# A nanobody against a DUF1828 protein from Lentilactobacillus kisonensis

Target sequence: MINPLNNVFNKLKVNSVKSTYHFEMPDNAKIIIVTPFVDPFGDGITLSMIEKEGAFTVSDDGYTLWNLRTRIINGDNEAKYNRLLAAIGNHNQVNLTSHIGLSKSGGEDEIPQLINTVTQTIIEINTMAYWLNSQ

Starting nanobody: DVQLQESGGGSVQAGGSLTLSCTASGLTRYIRRTGWYRQAPGKERELIATIGRGGRTDYKDSVQGRFIITRDNTGDNTKSTVTLQMNRLKPEDTAVYYCNTRVAGEFEGTWGQGTRVTVSS

The two are predicted to dock like this:
């Protein structure tokens, strides 16, 4: 009698993450990573990845900061939100700059962790910003 | 990889209506959000309406209830048209209107050239 957990385990090793993420290479310069997650504003979380001289950089292409600046962040609250973004970025070791957005770089063997860490940072930032804005 | 073409601007009397269109072509599958901005003479460009991939809309208070943003992704996947129906127009709505589309993999987004709307008293 076949153990059902062994069968499921083998399927999980092969296919489970692939079926929830979608990858596309629209040109030779980048990979688009469509995650299964949705932000509080109803948009799917999508990343890009580029390679330069052996280093891989995963980024949100500035979307998170742009979206918060258009909907939540203004002159009266900018300092509070800048502290929030810096705290979360520093905790997750994810870069945040106005010309790149949220990003993290690493070697080829780190790519799954880069995707996960940038995605987690996006979720944390948007969740905290949404909650603070509702106060 | 996305190009925008805007249309529908013009002149109208106060209380009238106009419909603006923004047609995106190219890599439209990964459009994350499209917005309409306007810039009145002597003022900064301001976001007035957006529509996301899931269809959620958001409006600036000054246009809420008068403007309606919609998206039509006809089955061609190579084109996406976002429409701004502007009703009960006021002289204060006079501005150049710009479409902006945020697409995965593009940092600054793509802007249209702008279309002028003039509302006379």
């Amino acid at each position: 009698m076949i153990n059902p957990l062994n069968n499921v385990f083998n399927k999980l090793k092969v296919n489970s993450v692939k079926s929830t993420y979608h990858f596309e290479m629209p040109d030779n310069a980048k990979i688009i990573i469509v995650t299964p997650f949705v932000d509080p504003f109803g948009d799917g979380i999508t990343l890009s990845m580029i390679e330069k001289e052996g280093a891989f950089t995963v980024s949100d292409d500035g979307y998170t900061l742009w979206n918060l600046r258009t909907r939540i962040i203004n002159g009266d609250n900018e300092a509070k939100y800048n502290r929030l973004l810096a705290a979360i970025g520093n905790h997750n070791q994810v870069n945040l700059t106005s010309h790149i957005g949220l990003s993290k770089s690493g070697g080829e063997d780190e790519i799954p962790q880069l995707i996960n860490t940038v995605t987690q940072t996006i979720i944390e930032i948007n969740t905290m910003a949404y909650w603070l804005n509702s106060q | 990889d996305v190009q925008l073409q805007e249309s529908g601007g013009g002149s109208v009397q106060a209380g009238g209506s106009l419909t603006l269109s923004c047609t995106a072509s190219g890599l439209t599958r990964y459009i994350r959000r499209t917005g309409w901005y306007r810039q009145a003479p002597g003022k900064e460009r301001e976001l007035i309406a957006t529509i996301g991939r899931g269809g959620r809309t958001d409006y600036k208070d000054s246009v809420q209830g008068r403007f309606i943003i919609t998206r039509d992704n006809t089955g061609d996947n190579t084109k996406s048209t976002v429409t701004l129906q502007m009703n009960r127009l006021k002289p204060e709505d006079t501005a150049v209107y710009y479409c902006n589309t945020r697409v995965a993999g593009e940092f600054e987004g793509t802007w249209g050239q702008g279309t002028r709307v003039t509302v006379s008293s």

The site on this DUF1828 domain-containing protein combined a helical face (Y63, W66, N67, T70, R71), a strand surface (I32, V34, T46) and loops around P40–G44 and D61. Initially, the nanobody's R33 and R102 lay against target Y63 and W66, its Y30 and A104 covered the strands, and its D58 paired with target R71.

Numbering is sequential along each chain, not an antibody scheme. Nothing was tested in the laboratory: all structures and binding outcomes were computed. Each trial modified the best design so far, called the parent.

## Trial 1: N100H/E106S

N100H/E106S, in CDR3, improved predicted binding. Position 100 had no stable target contact before or after, position 106 still only grazed target D61, and binder L27 lost its contact with target P26. These contacts did not explain the gain. The variant became the parent.

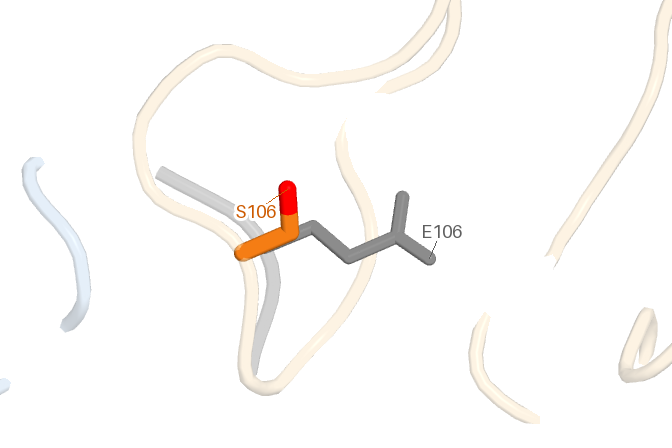
E106S, with no target residue near enough to draw; close-ups show old side chains gray, new ones orange and target residues blue. Throughout, dashed lines are the polar contacts of just the one model drawn; the text follows the consensus of the predictions, so the two can differ.

## Trial 2: R33K/R56K/G105L

Predicted binding was reduced by R33K/R56K/G105L. In CDR1, K33 gained bonds to target D43 and N67 but left Y63; in CDR2, K56 bonded to the target's F41 backbone but approached positively charged R71. In CDR3, L105 exchanged a backbone hydrogen bond to target D61 for packing against P26 and I32. The new contacts apparently did not repay the costs.

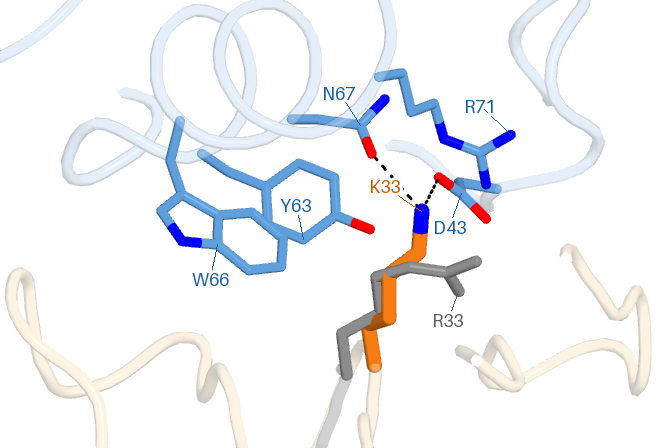
R33K beside target D43, Y63, W66, N67 and R71.

## Trial 3: R53S/F107R/G109D

R53S/F107R/G109D left predicted binding essentially unchanged. Unlike the arginine it replaced, S53 in CDR2 hydrogen-bonded to target D43 and G44. In CDR3, R107 kept part of phenylalanine's packing and bonded to the target's H99 backbone, while D109 skimmed target W66. Losses elsewhere, including binder R102's bond to target D61, may have offset the gains. The parent was kept.

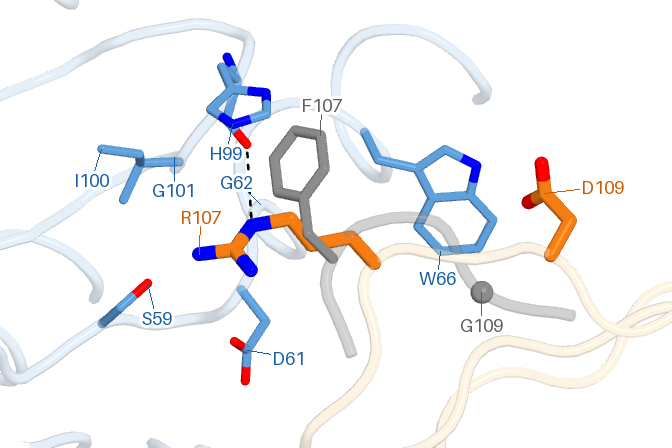
F107R and G109D with target D61, W66, H99 and I100.

## Trial 4: Y30F/R102H/A104H

Y30F/R102H/A104H greatly reduced predicted binding. Packing at these positions survived, but F30 in CDR1 lacked the hydroxyl for bonding to target E24, and H102 in CDR3 lost the bond to the target's D61 backbone. H104 placed a ring where alanine had met target I32 and T46. Lost hydrogen bonds or crowding could have been responsible.

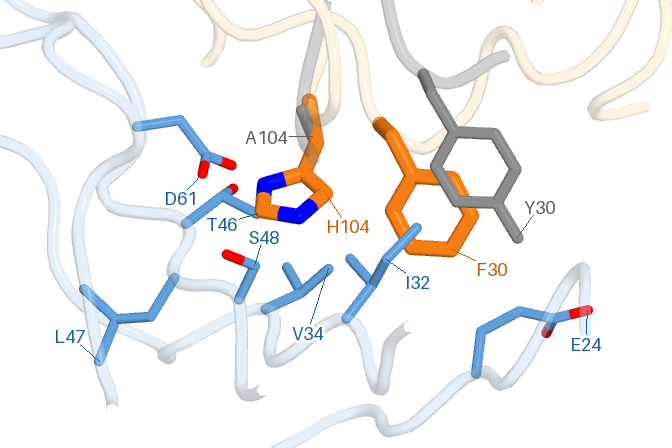
Y30F and A104H near target E24, I32, V34 and T46.

## Trial 5: R33Q/A104H

With R33Q/A104H, predicted binding fell sharply, and the complex could not be modelled reliably. Glutamine removed the cation beside target Y63 and W66, whose aromatic faces can attract positive charge. Histidine again added bulk against the strands. Either replacement might have caused the loss.

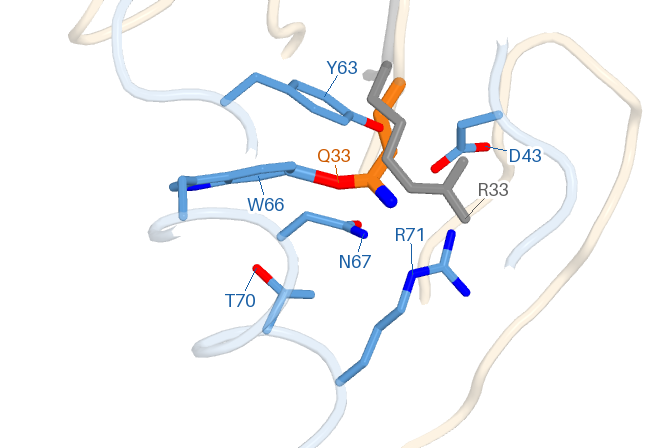
R33Q with target Y63, W66, N67 and R71.

## Trial 6: Y30G/R32L/R102K

A large reduction in predicted binding followed Y30G/R32L/R102K, leaving the binding geometry uncertain. In the parent, Y30 had engaged target E24 and I32, R32 in CDR1 had bonded to the target backbone at G44 and T46, and R102 had spanned target D61, Y63 and W66. The individual effects could not be separated.

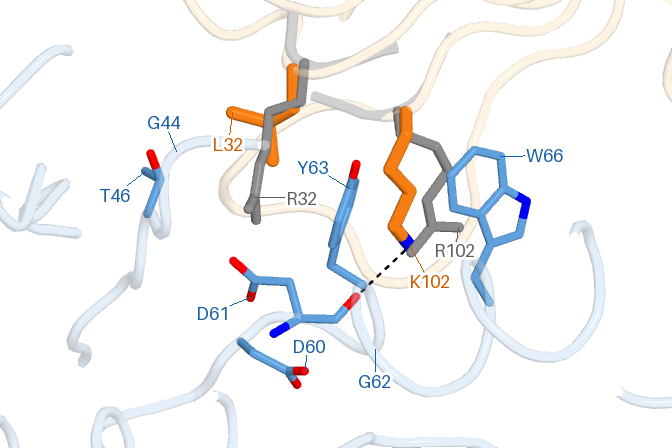
R102K and R32L near target G44, T46, D61, Y63 and W66.

## Trial 7: R53S/F107R

Predicted binding stayed about level with R53S/F107R, and the parent remained. S53 brushed target G44, while R107 gave up phenylalanine's packing around target D61 and H99. New contacts elsewhere, including binder H100 against target W66, may have compensated. Comparison with trial 3 suggested that G109D had mattered little.

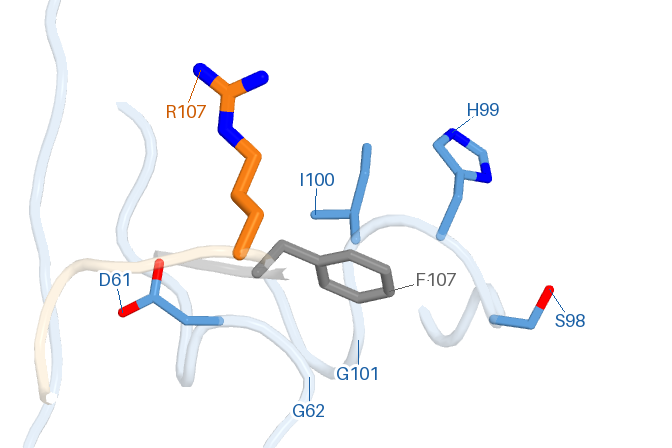
F107R beside target D61, G62, H99 and I100.

## Trial 8: R32L/R102K/F107R

R32L/R102K/F107R strongly reduced predicted binding and yielded no dependable structure. F107R had been tolerated in other combinations, so suspicion fell on the pair shared with trial 6. Lysine at binder position 102 kept the charge but lacked arginine's flat guanidinium group, which can stack and donate hydrogen bonds simultaneously.

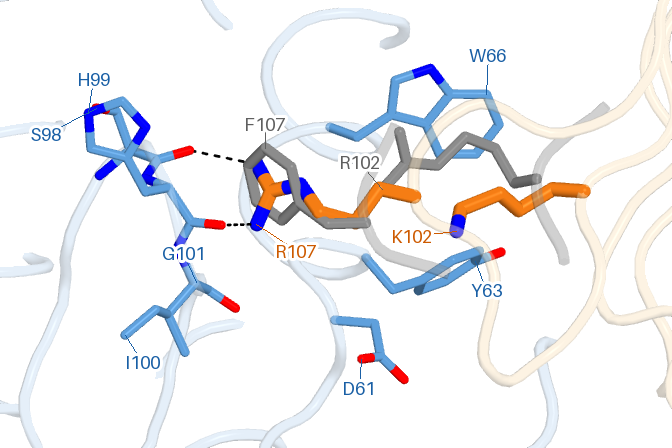
F107R and R102K with target D61, Y63, W66 and H99.

## Trial 9: R32Y/D58N/A104Q

Predicted binding dropped steeply with R32Y/D58N/A104Q, and the new contacts could not be assigned. Tyrosine replaced an arginine bonded to the target backbone, N58 removed a CDR2 negative charge near target R71, and Q104 lengthened a side chain facing target I32 and T46. Crowding there was again plausible but unproven.

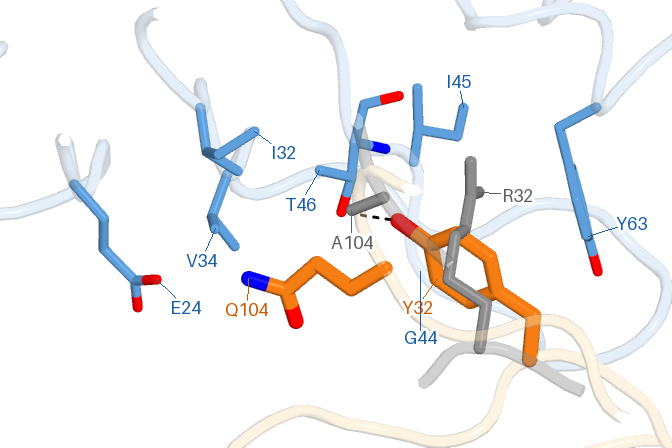
R32Y and A104Q near target I32, G44, T46 and Y63.

## Trial 10: R29E/R102L

R29E/R102L left predicted binding much reduced, with no trustworthy placement of the nanobody. In CDR1, E29 reversed the charge that had paired with target E24. The L102 side chain could not hydrogen-bond to target D61. Both replacements probably removed useful polar interactions.

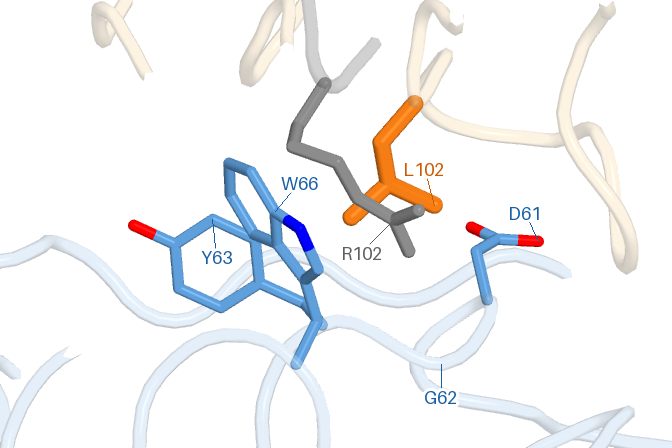
R102L beside target D61, G62, Y63 and W66.

## Trial 11: G105L/F107V

The CDR3 pair G105L/F107V greatly reduced predicted binding. No reliable arrangement emerged. In the parent, G105's backbone had bonded to target D61, and F107 had rested against target D61, H99 and their neighbors. Leucine may have restricted the loop's shape, while valine offered less packing surface.

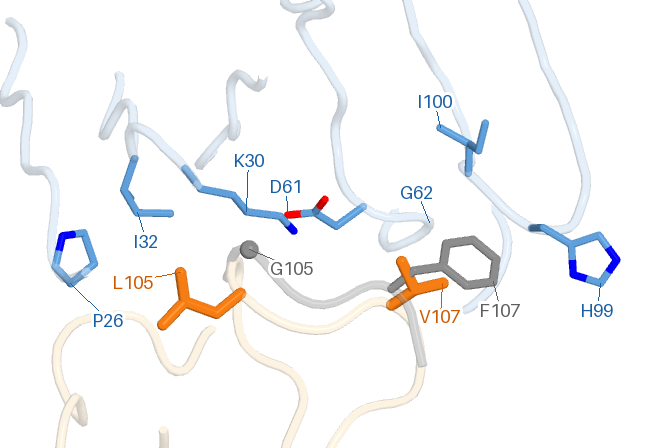
F107V and G105L with target P26, I32, D61 and H99.

## Trial 12: Y30E/R32L/S106T

Predicted binding was severely reduced by Y30E/R32L/S106T, and the nanobody's orientation was unresolved. E30 replaced an aromatic ring with an acid near target E24, possibly causing repulsion. Binder position 106 had hardly engaged the target, but neither its replacement nor R32L could be excluded as a cause.

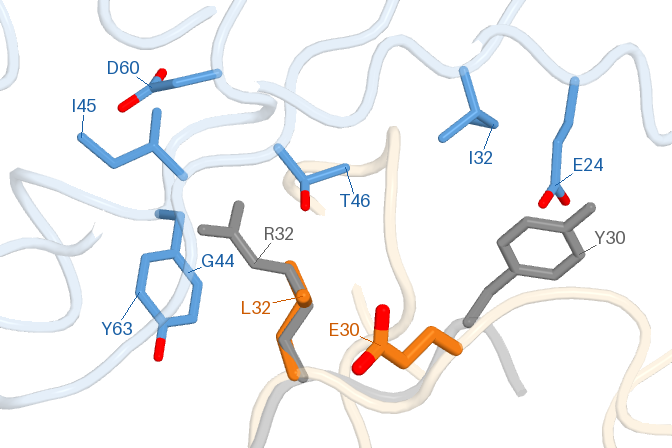
R32L and Y30E, superimposed on the parent's pose, near target E24, I32, T46 and Y63.

## Trial 13: R32L/R53S/R56K

R32L/R53S/R56K improved predicted binding and gave the next parent. L32 kept the packing against target T46 and Y63 but lost arginine's hydrogen bonds, while S53 now bonded to the target's G44 backbone. K56 stayed against target F41 and added bonds to Y130 and the P40 backbone. Binder G54 also paired backbone to backbone with target G42.

Closer engagement of this loop by CDR2 probably contributed. Leucine at position 32 was evidently acceptable here, suggesting that its earlier failures depended on the accompanying replacements.

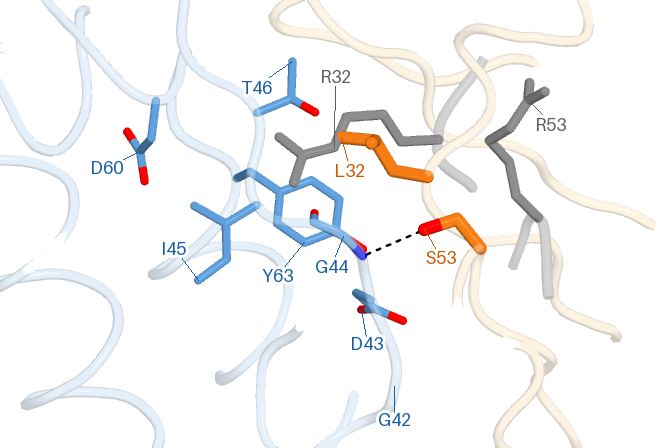
R32L and R53S with target G42, G44, T46 and Y63.

## Trial 14: G54H/H100N/F107R

Predicted binding improved with G54H/H100N/F107R, and all three were carried forward. In CDR2, H54 preserved the backbone bond to target G42 and added packing against V38. The restored N100 loosened contact with target W66, and R107 only grazed target D61 and H99. The V38 contact was a plausible source of the gain, as was new packing of binder Y30 against target T46, but no replacement was tested alone.

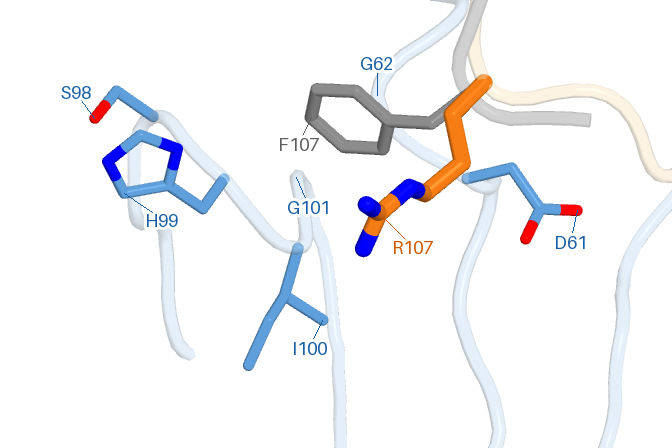
F107R near target D61, G62, H99 and I100.

## Trial 15: R33Y/S106E

R33Y/S106E reduced predicted binding substantially. Y33 lay against target W66, T70 and R71 but lost arginine's hydrogen bonds to N67 and T70. Binder T50 and D58 also lost their bonds to target R71, suggesting a disturbed polar network along the helix. E106 made little contact but returned an acid near target D61.

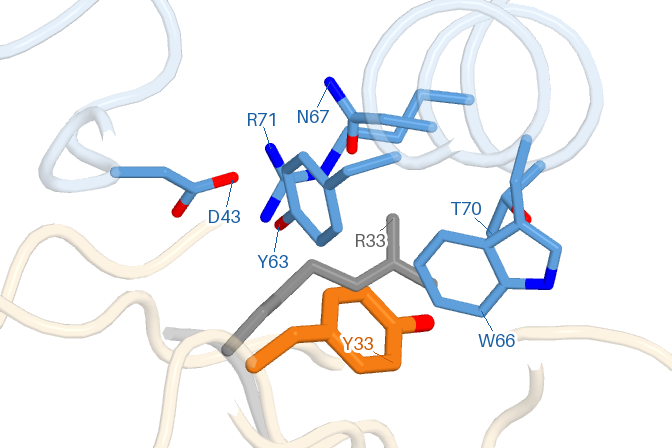
R33Y against target W66, N67, T70 and R71.

## Trial 16: R33Y/V103L/S106E

With R33Y/V103L/S106E, predicted binding was again far below the parent's. Y33 met target Y63 and W66, still without arginine's hydrogen bonds. Position 103 in CDR3 made no lasting contact as either residue, and E106 remained peripheral. Aromatic packing seemed a poor substitute for the polar contacts, although R33Y was never separated from S106E.

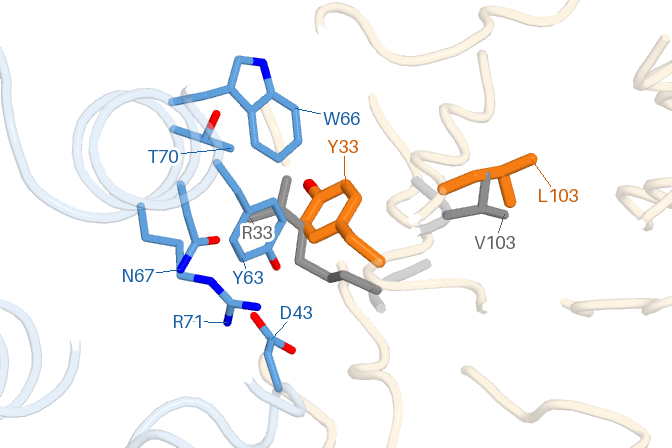
R33Y and V103L with target Y63, W66, N67 and T70.

## Trial 17: N100L/A104T

N100L/A104T brought a large reduction in predicted binding. L100 gained packing against target W66, and T104 still met target T46. However, binder Y30 left target T46, and binder T50 and K56 lost their bonds to target R71 and Y130. The branched threonine, the leucine or both may have shifted the interface.

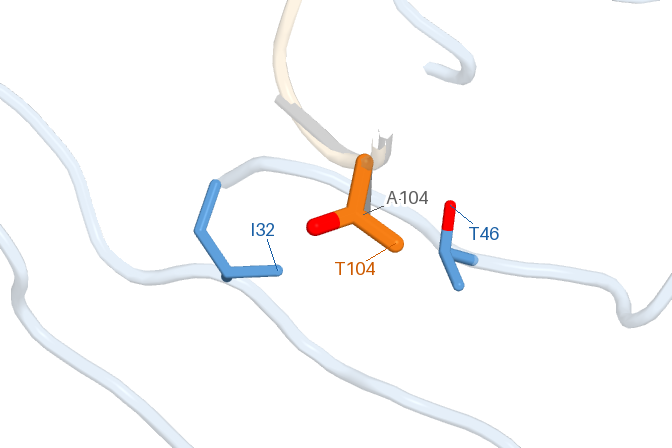
A104T beside target I32 and T46.

## Trial 18: R33T/S53T

Predicted binding was greatly reduced by R33T/S53T. T53 kept serine's hydrogen bonds to target G42 and G44, whereas the short T33 touched target D43 instead of W66, N67 and T70. Binder R102 also lost its bond to target D61. The replacement at position 33 was therefore the likelier cause.

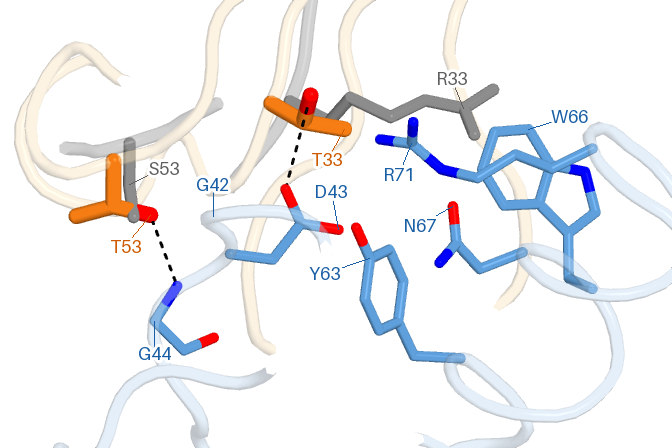
R33T and S53T with target G42, D43, G44, W66 and N67.

## The final design

The best design came from trial 14 and carried R32L/R53S/G54H/R56K/E106S/F107R. Its predicted binding was greatly improved over the start, and its interface was modelled with moderate confidence.

Final sequence: DVQLQESGGGSVQAGGSLTLSCTASGLTRYILRTGWYRQAPGKERELIATIGSHGKTDYKDSVQGRFIITRDNTGDNTKSTVTLQMNRLKPEDTAVYYCNTRVAGSREGTWGQGTRVTVSS

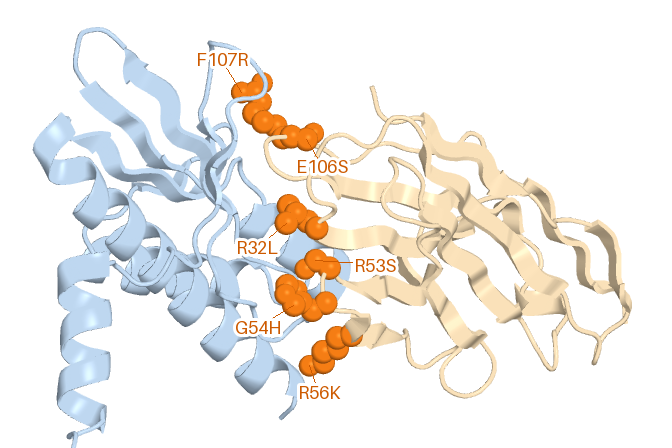
The final complex, with the target pale blue, the binder pale orange and side chains that differ from the start as orange spheres.

## What the target wants from a binder

At the helical face, the predictions favored arginine at binder positions 33 and 102, combining contact with target W66 and hydrogen bonds nearby. Every variant replacing either fared worse, even with lysine, although other replacements were always present. Binder T50 and acidic D58 complemented target R71, and framework L47 covered target T70.

Along the target's V38–G44 loop, the favored CDR2 offered hydrogen bonds to exposed backbone, with a small polar S53, an H54 that also packed, and a long K56. Against the strands, the predictions favored the binder's aromatic Y30, nonpolar packing from L32 and a small A104. Position 107 did not require an aromatic ring.

On the evidence of these combined replacements, the changes to avoid were replacing R33 or R102, giving up Y30, enlarging A104 and putting leucine in place of G105.